Engineer: The target is an NlpC/P60 domain-containing protein from bacteria: MKIKLDDLIGLPFIDGGRDPAVGFDCWGLSSEVFRRYGIELPDYKISCEDASRISNQIDAQKPYWQKCEGEIPVPALVVIRFAVYCDHTGVYIGQGRFIHTRKEVGVNIDRMDHPAWAKRIEGFYVPGVTRQ

The starting antibody Fv, with heavy (H:) and light (L:) chains each numbered sequentially, is: VH: QVQLVQSGAEVKKPGASVKVSCKASGYTFTRYNINWMRQAPGQGLEWMGWINPSTRMLKYADKFQGRVTFTLDTSISTAYMELSRLRSDDTAVYYCARQPKEDLSLDYWGQGTLVTVSS VL: DVVMTQSPLSLPVTLGQPASISCRSSQSLFNPIFGTLLHWYLQKPGQSPQLLIYKVSNRFSGVPDRFSGSGSGTDFTLKISRVEAEDVGVYYCMQNYSTQDTFGQGTKLEIK

In silico complex, binder last:
Amino acid sequence: MKIKLDDLIGLPFIDGGRDPAVGFDCWGLSSEVFRRYGIELPDYKISCEDASRISNQIDAQKPYWQKCEGEIPVPALVVIRFAVYCDHTGVYIGQGRFIHTRKEVGVNIDRMDHPAWAKRIEGFYVPGVTRQ
Amino acid sequence: QVQLVQSGAEVKKPGASVKVSCKASGYTFTRYNINWMRQAPGQGLEWMGWINPSTRMLKYADKFQGRVTFTLDTSISTAYMELSRLRSDDTAVYYCARQPKEDLSLDYWGQGTLVTVSS
Amino acid sequence: DVVMTQSPLSLPVTLGQPASISCRSSQSLFNPIFGTLLHWYLQKPGQSPQLLIYKVSNRFSGVPDRFSGSGSGTDFTLKISRVEAEDVGVYYCMQNYSTQDTFGQGTKLEIK
Repeated sequence: MKIKLDDLIGLPFIDGGRDPAVGFDCWGLSSEVFRRYGIELPDYKISCEDASRISNQIDAQKPYWQKCEGEIPVPALVVIRFAVYCDHTGVYIGQGRFIHTRKEVGVNIDRMDHPAWAKRIEGFYVPGVTRQ
Repeated sequence: QVQLVQSGAEVKKPGASVKVSCKASGYTFTRYNINWMRQAPGQGLEWMGWINPSTRMLKYADKFQGRVTFTLDTSISTAYMELSRLRSDDTAVYYCARQPKEDLSLDYWGQGTLVTVSS
Repeated sequence: DVVMTQSPLSLPVTLGQPASISCRSSQSLFNPIFGTLLHWYLQKPGQSPQLLIYKVSNRFSGVPDRFSGSGSGTDFTLKISRVEAEDVGVYYCMQNYSTQDTFGQGTKLEIK
């Protein structure tokens, strides 16, 4: 098993952060986790605090992003609603768990079936086409 | 304009089941949760549970666990609540309500469905 | 289960006077991720409930500014600065902080 995420836990939230030595925002962390699973995600180069733009990028990049309609593969992008126009992202890592980062909390693992999260999940997405 | 339109009143005998529909319009159905509540005559509001149409995740109030089922038909933007093994004390007005995921309020409610359970 | 206790249960008020409704929860409703998950609803006679205040103090769209909410932890208050005839009905507080959502018993507001 090559997938190691332990070194990410507790790293601070850094707006625009992309470096495991320093910290991540929510997109930076999601990209790093996917990269560890062998999948390169687009760098949208926007702040995680502009999470609504991440959702717009997902919508604009269909059919590249495919919404999961049943069983959730690992890894899958988790999109979570924080505000009317603001989305938050994390990565499903199996066994009902997702890894994400938030301001003042840093990188941590939470359960998707916890009512606070379950009520707010918009959906799960995977790259459908890596070359086209 | 957001609207939740519920099915009509029902009269049932004890032991039967009832299925109440809640048809949503004026918004993207899968972006909001649906909650179900009931209100017995002259009584307060009672929460029955919620369903997330995007993920199909749901939670039932403990009191109704084993007797209530939430289902969806997203092709017609409709949620359903089925309550089985009805008793006389299940007589109530049943409501659906839309729940924004951002604040978890119940911002728009259906008109209510009276279910009467009598011998 | 989180018990939500409202007081008073019956509230007669003179038109134009202030009104205050208390709601107490049996445990804190503060979530460090999502804030305090306490909401207020009004059910006017013969109508479905309608949202007034969400997350303690946020007025829903179209709710007059004479309605205000406040509180923290376990103690919450809904205030009406000047009661109007259209404010008659039953007021409910509601928490959805826990895995089991609960309403208060309701406070019936009437004009004297």

Analyst: All structures and binding changes here are computed predictions, not laboratory measurements.

Engineer: The first step changes H:serine 54 to histidine and L:phenylalanine 34 to glutamine. What happens?

Analyst: H:Ser54 hydrogen-bonds to the target's Glu122 backbone, and L:Phe34 rests against target Phe82, Ala116, Trp117 and Arg120. The pair underperforms the start in silico. No reliable pose emerges, so contacts cannot explain the loss.

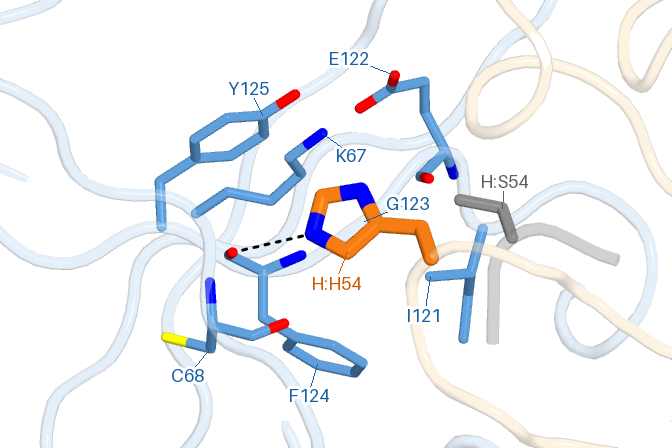
H:serine 54 (gray) to histidine (orange), with target residues including Lys67 and Glu122 in blue. Only one of the repeated predictions is pictured each time, with dashes for its possible hydrogen bonds; the text counts only contacts that most of the models share.

Engineer: What about L:asparagine 31 to phenylalanine?

Analyst: L:Asn31 only grazes target Ala116. The modelled interface improves, making this the best design so far. L:Phe31 lies against target His114 and Ala116, where a flat ring may fit better than a small amide.

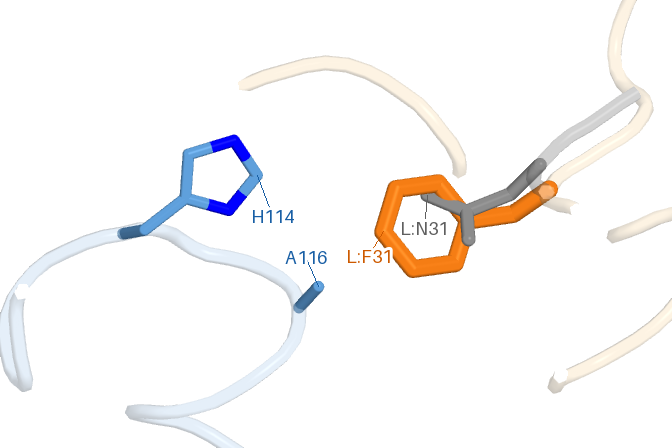
L:asparagine 31 to phenylalanine, beside target His114 and Ala116.

Engineer: Keeping that, how does H:aspartate 103 to threonine fare?

Analyst: H:Asp103 has no stable contact with the target. The prediction is essentially unchanged, so aspartate stays. Threonine makes no lasting contact either, which probably explains why the charge matters little.

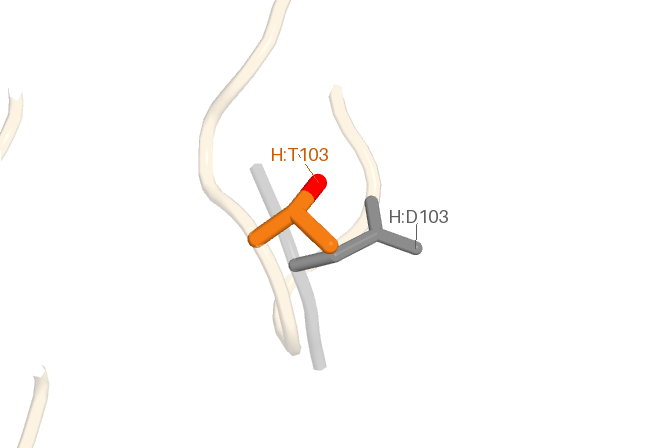
H:aspartate 103 to threonine, with no target residue near enough to draw.

Engineer: And H:serine 54 to isoleucine?

Analyst: In the best design so far, the serine hydrogen-bonds to target Lys67 and the Glu122 backbone. This step is a predicted loss. Isoleucine touches both residues without those bonds, and H:Lys101 loses its salt bridge to target Glu122. The site seems to prefer a small polar side chain.

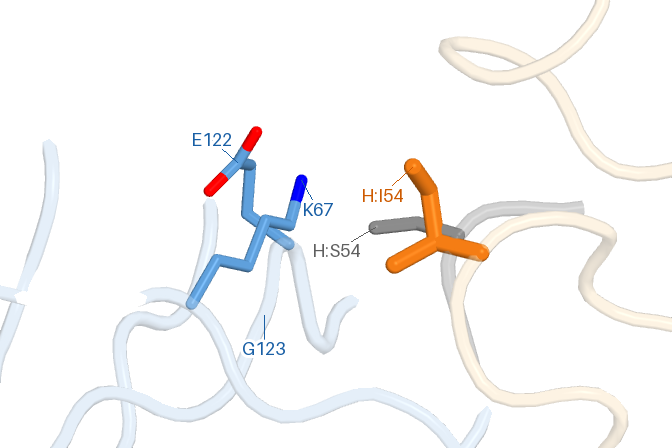
H:serine 54 to isoleucine, near target Lys67, Glu122 and Gly123.

Engineer: What comes of H:proline 53 to valine with L:asparagine 96 to serine?

Analyst: H:Pro53 makes no persistent contact, while L:Asn96 hydrogen-bonds through its backbone to target Lys119. The pair outperforms the best design so far in silico, and both substitutions carry forward.

Valine also stays unengaged, and serine keeps the backbone bond. Some contacts disappear, including H:Thr55 against target Phe124 and the H:Glu102 backbone bond to target Arg120. The contacts don't explain the gain, and neither substitution can take sole credit.

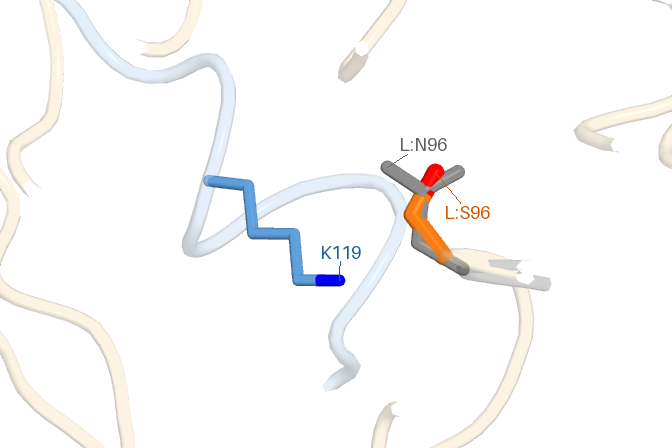
L:asparagine 96 to serine, beside target Lys119.

Engineer: How about H:serine 54 to tyrosine with L:aspartate 101 to phenylalanine?

Analyst: H:Ser54 now bonds to target Lys67 through its own backbone and still bonds to the Glu122 backbone. L:Asp101 forms a salt bridge with target Lys119. The predicted loss is large, and the variant cannot be placed with confidence. Crowding at H:54, removal of the lysine's charge partner, or both could be responsible.

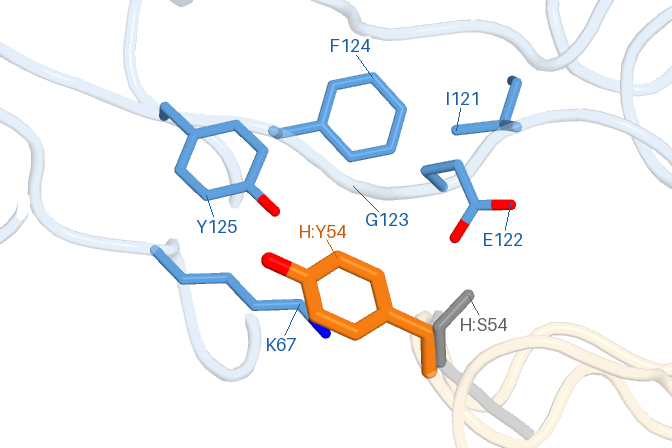
H:serine 54 to tyrosine, overlaid on the earlier design's pose near target Lys67, Glu122 and Phe124.

Engineer: What does H:asparagine 52 to proline do?

Analyst: The asparagine hydrogen-bonds to the backbone of target Ala118 and Ile121. The modelled interface deteriorates. Proline holds no steady contact, and the H:Lys101 salt bridge goes, although the light chain picks up contacts. Proline's inability to donate hydrogen bonds is a likely cause, and it may also reshape the loop.

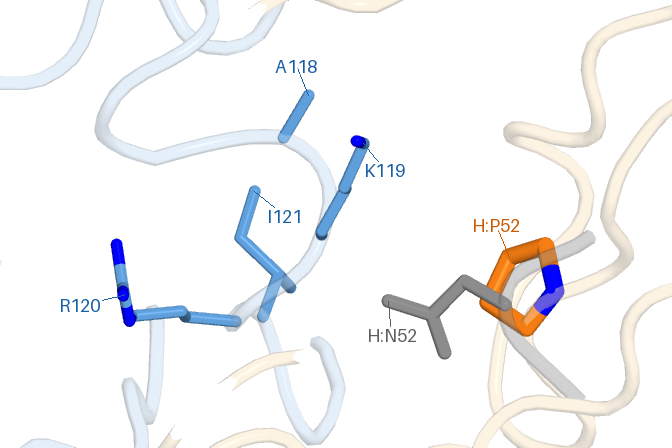
H:asparagine 52 to proline, alongside target Ala118 through Ile121.

Engineer: And H:glutamine 99 to tryptophan with L:isoleucine 33 to lysine?

Analyst: H:Gln99 brushes target Lys119, and L:Ile33 sits against target Phe82. This variant underperforms by a wide margin in silico. Tryptophan presses on Lys119, which gains a bond to the L:Ser98 backbone, while L:Lys33 finds no stable partner. Lost hydrophobic contact or added bulk might be to blame, but this step cannot separate them.

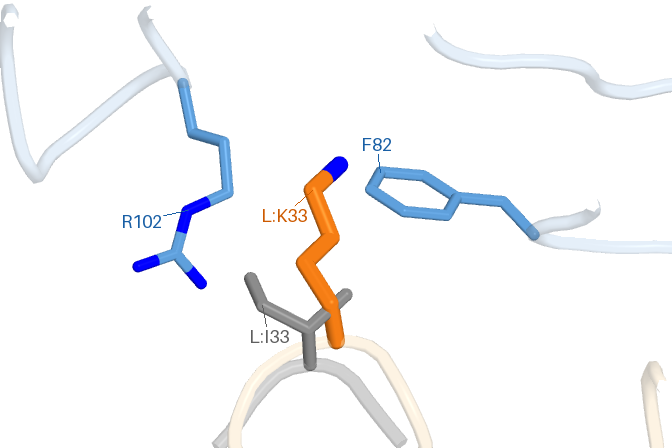
L:isoleucine 33 to lysine, near target Phe82 and Arg102.

Engineer: What happens with L:phenylalanine 31 to histidine?

Analyst: L:Phe31 contacts target His114 and Ala116. The predicted result is about level, and phenylalanine stays. Histidine only skims Ala116, so close packing may not be the whole reason for the earlier gain. Either ring appears acceptable.

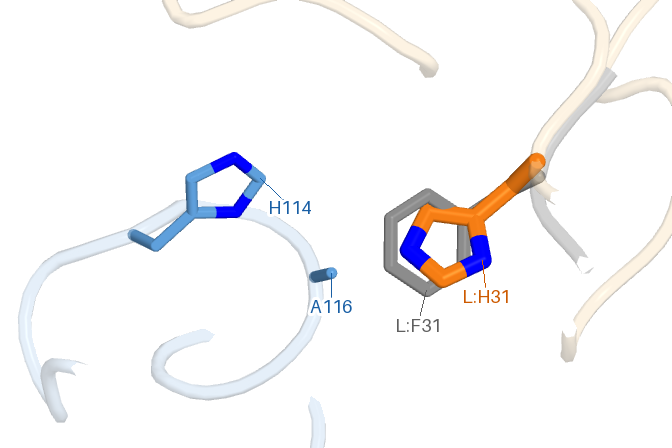
L:phenylalanine 31 to histidine, beside target His114 and Ala116.

Engineer: How does H:leucine 104 to glycine fare?

Analyst: The leucine leans on target Lys119 and Arg120. Replacing it brings a predicted loss. Glycine maintains neither contact, and H:Glu102 stops packing against target Arg81. Lysine and arginine have long hydrocarbon stems, which leucine probably helps to cover.

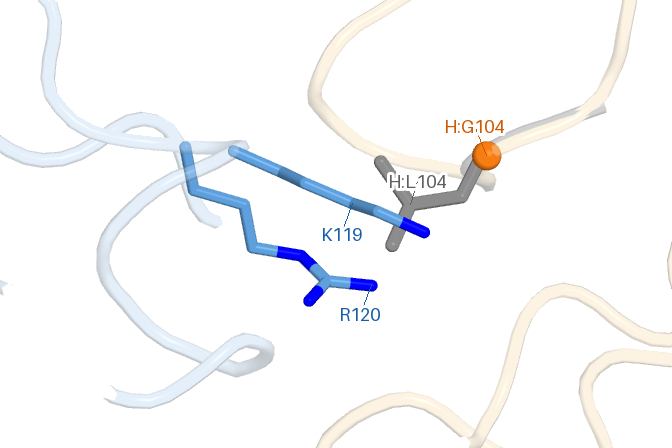
H:leucine 104 to glycine, near target Lys119 and Arg120.

Engineer: What about H:leucine 104 to isoleucine with L:aspartate 101 to tyrosine?

Analyst: Both original residues meet target Lys119, the aspartate through its salt bridge, and the leucine also touches Arg120. The modelled interface deteriorates sharply. Isoleucine keeps both contacts, whereas tyrosine offers Lys119 a neutral hydrogen bond. Both steps that remove L:Asp101 fare very poorly, suggesting that its charge matters, though neither isolates it.

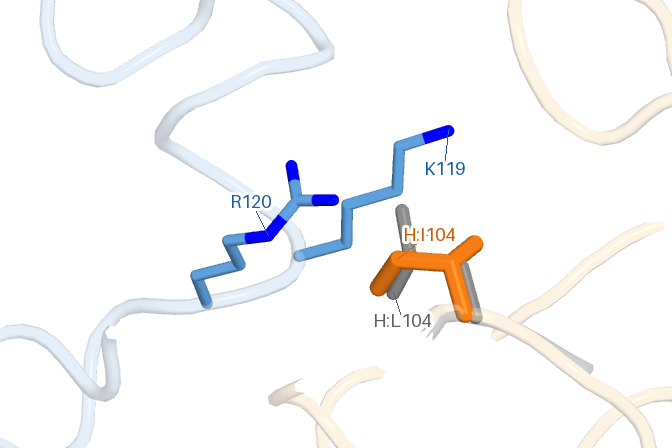
H:leucine 104 to isoleucine, near target Lys119 and Arg120.

Engineer: And H:threonine 30 to lysine with H:asparagine 33 to methionine?

Analyst: H:Thr30 scarcely reaches target Glu122, and H:Asn33 hydrogen-bonds to the target's Lys119 backbone. Together the substitutions underperform in silico. The new lysine has no lasting contact, methionine rests on Lys119 without the bond, and L:Phe31 leaves target His114. Losing the backbone bond is a plausible cause, though either substitution could contribute.

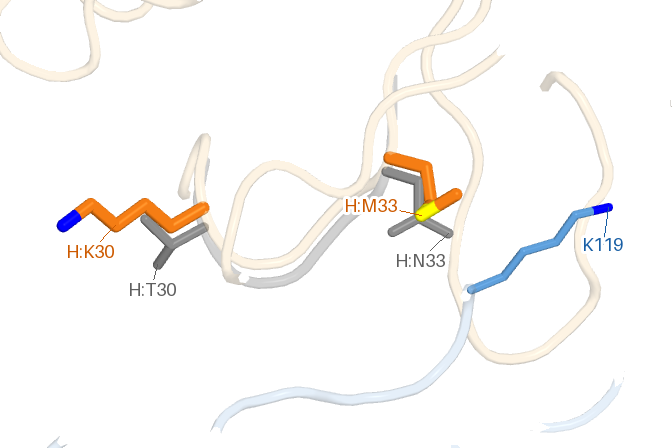
H:asparagine 33 to methionine and H:threonine 30 to lysine, with target Lys119.

Engineer: What follows from H:lysine 101 to tryptophan with L:phenylalanine 31 to tryptophan?

Analyst: H:Lys101 lies against target Arg81, Arg120 and Glu122. It forms a salt bridge with Glu122 and hydrogen bonds with Arg120 and the Ile121 backbone. L:Phe31 touches target His114 and Ala116. The outcome is a predicted loss.

L:Trp31 keeps its two contacts. H:Trp101 retains the packing and gains a bond to the target's Lys119 backbone, but gives up the Ile121 bond and the salt bridge. The bridge from H:Glu102 to target Arg81 also breaks. These lost charge pairs implicate the heavy-chain substitution without proving it responsible.

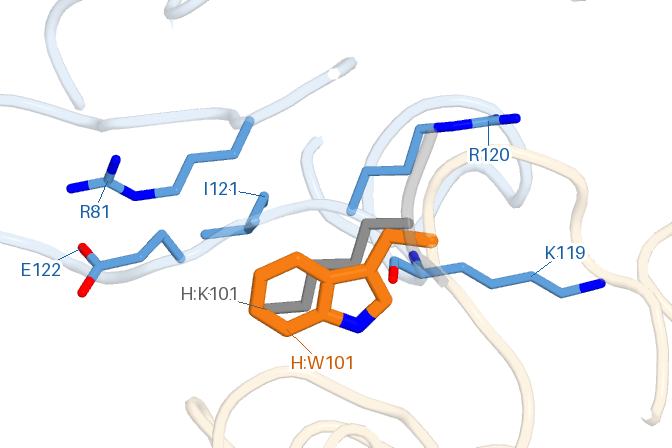
H:lysine 101 to tryptophan, among target Arg81 and Lys119 through Glu122.

Engineer: How about H:arginine 31 to glutamate?

Analyst: H:Arg31 sits near the similarly charged target Arg81. The modelled interface is neither better nor worse, so arginine stays. Glutamate just grazes target Arg53 and Arg81, and H:Ser54 loses its backbone bond to target Lys67. Any relief from repulsion may be small or offset.

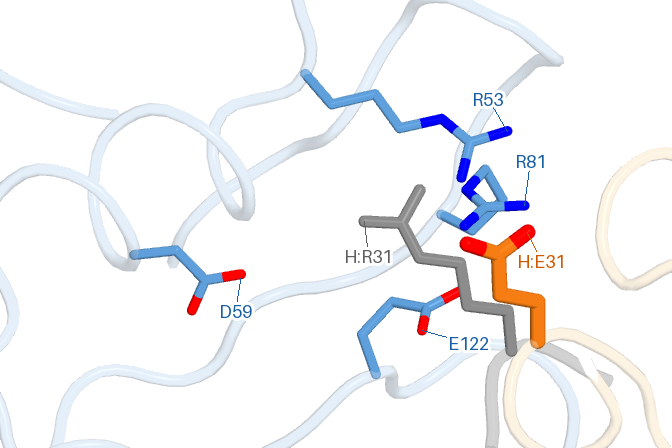
H:arginine 31 to glutamate, with target Arg53, Asp59, Arg81 and Glu122.

Engineer: What does L:phenylalanine 34 to isoleucine do?

Analyst: The ring nestles against target Phe82, Trp117 and Arg120. The substitution underperforms in silico. Isoleucine reaches only Arg120, which also regains its bond to the H:Glu102 backbone. A broad aromatic side chain probably spans this patch better than a short, branched one.

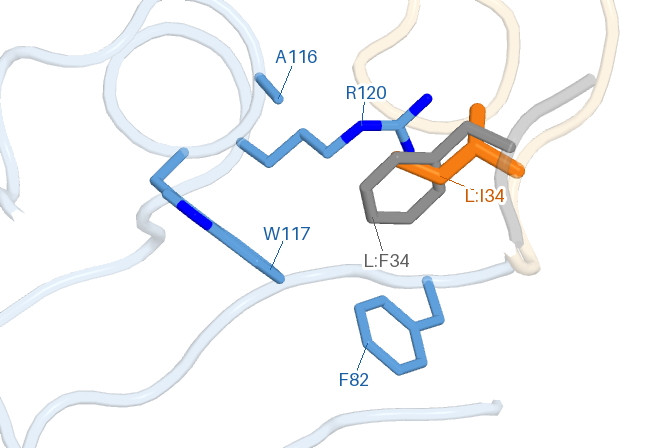
L:phenylalanine 34 to isoleucine, near target Phe82, Ala116, Trp117 and Arg120.

Engineer: Which design ranks highest overall?

Analyst: It combines L:asparagine 31 to phenylalanine, H:proline 53 to valine and L:asparagine 96 to serine. Its predicted gain over the start is large, with moderate confidence in the modelled interface. Its sequence is: VH: QVQLVQSGAEVKKPGASVKVSCKASGYTFTRYNINWMRQAPGQGLEWMGWINVSTRMLKYADKFQGRVTFTLDTSISTAYMELSRLRSDDTAVYYCARQPKEDLSLDYWGQGTLVTVSS VL: DVVMTQSPLSLPVTLGQPASISCRSSQSLFFPIFGTLLHWYLQKPGQSPQLLIYKVSNRFSGVPDRFSGSGSGTDFTLKISRVEAEDVGVYYCMQSYSTQDTFGQGTKLEIK

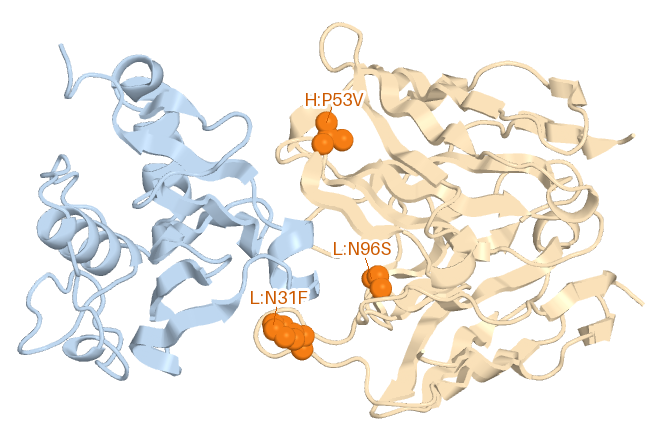
The whole final complex, with the target pale blue, the binder pale orange and side chains that differ from the start as orange spheres.

Engineer: What does this target want from a binder?

Analyst: The predictions favor a ring at L:31 beside target His114 and Ala116, an aromatic at L:34 against target Phe82 and Trp117, and a hydrophobic side chain at H:104 over target Lys119 and Arg120. They also favor compact hydrogen-bonding residues, H:Asn52 and H:Ser54, along the target backbone between Ala118 and Glu122.

Paired substitutions give less certain support to charge matching, with L:Asp101 facing target Lys119 and H:Lys101 facing target Glu122. The same caution applies to keeping polar H:Asn33, hydrophobic L:Ile33, and H:Val53 together with L:Ser96.

The predictions argue against bulk at H:54, proline at H:52, glycine at H:104 and losing the ring at L:34. They also disfavor combining tryptophan at H:99 with lysine at L:33, and trading salt bridges for large neutral side chains.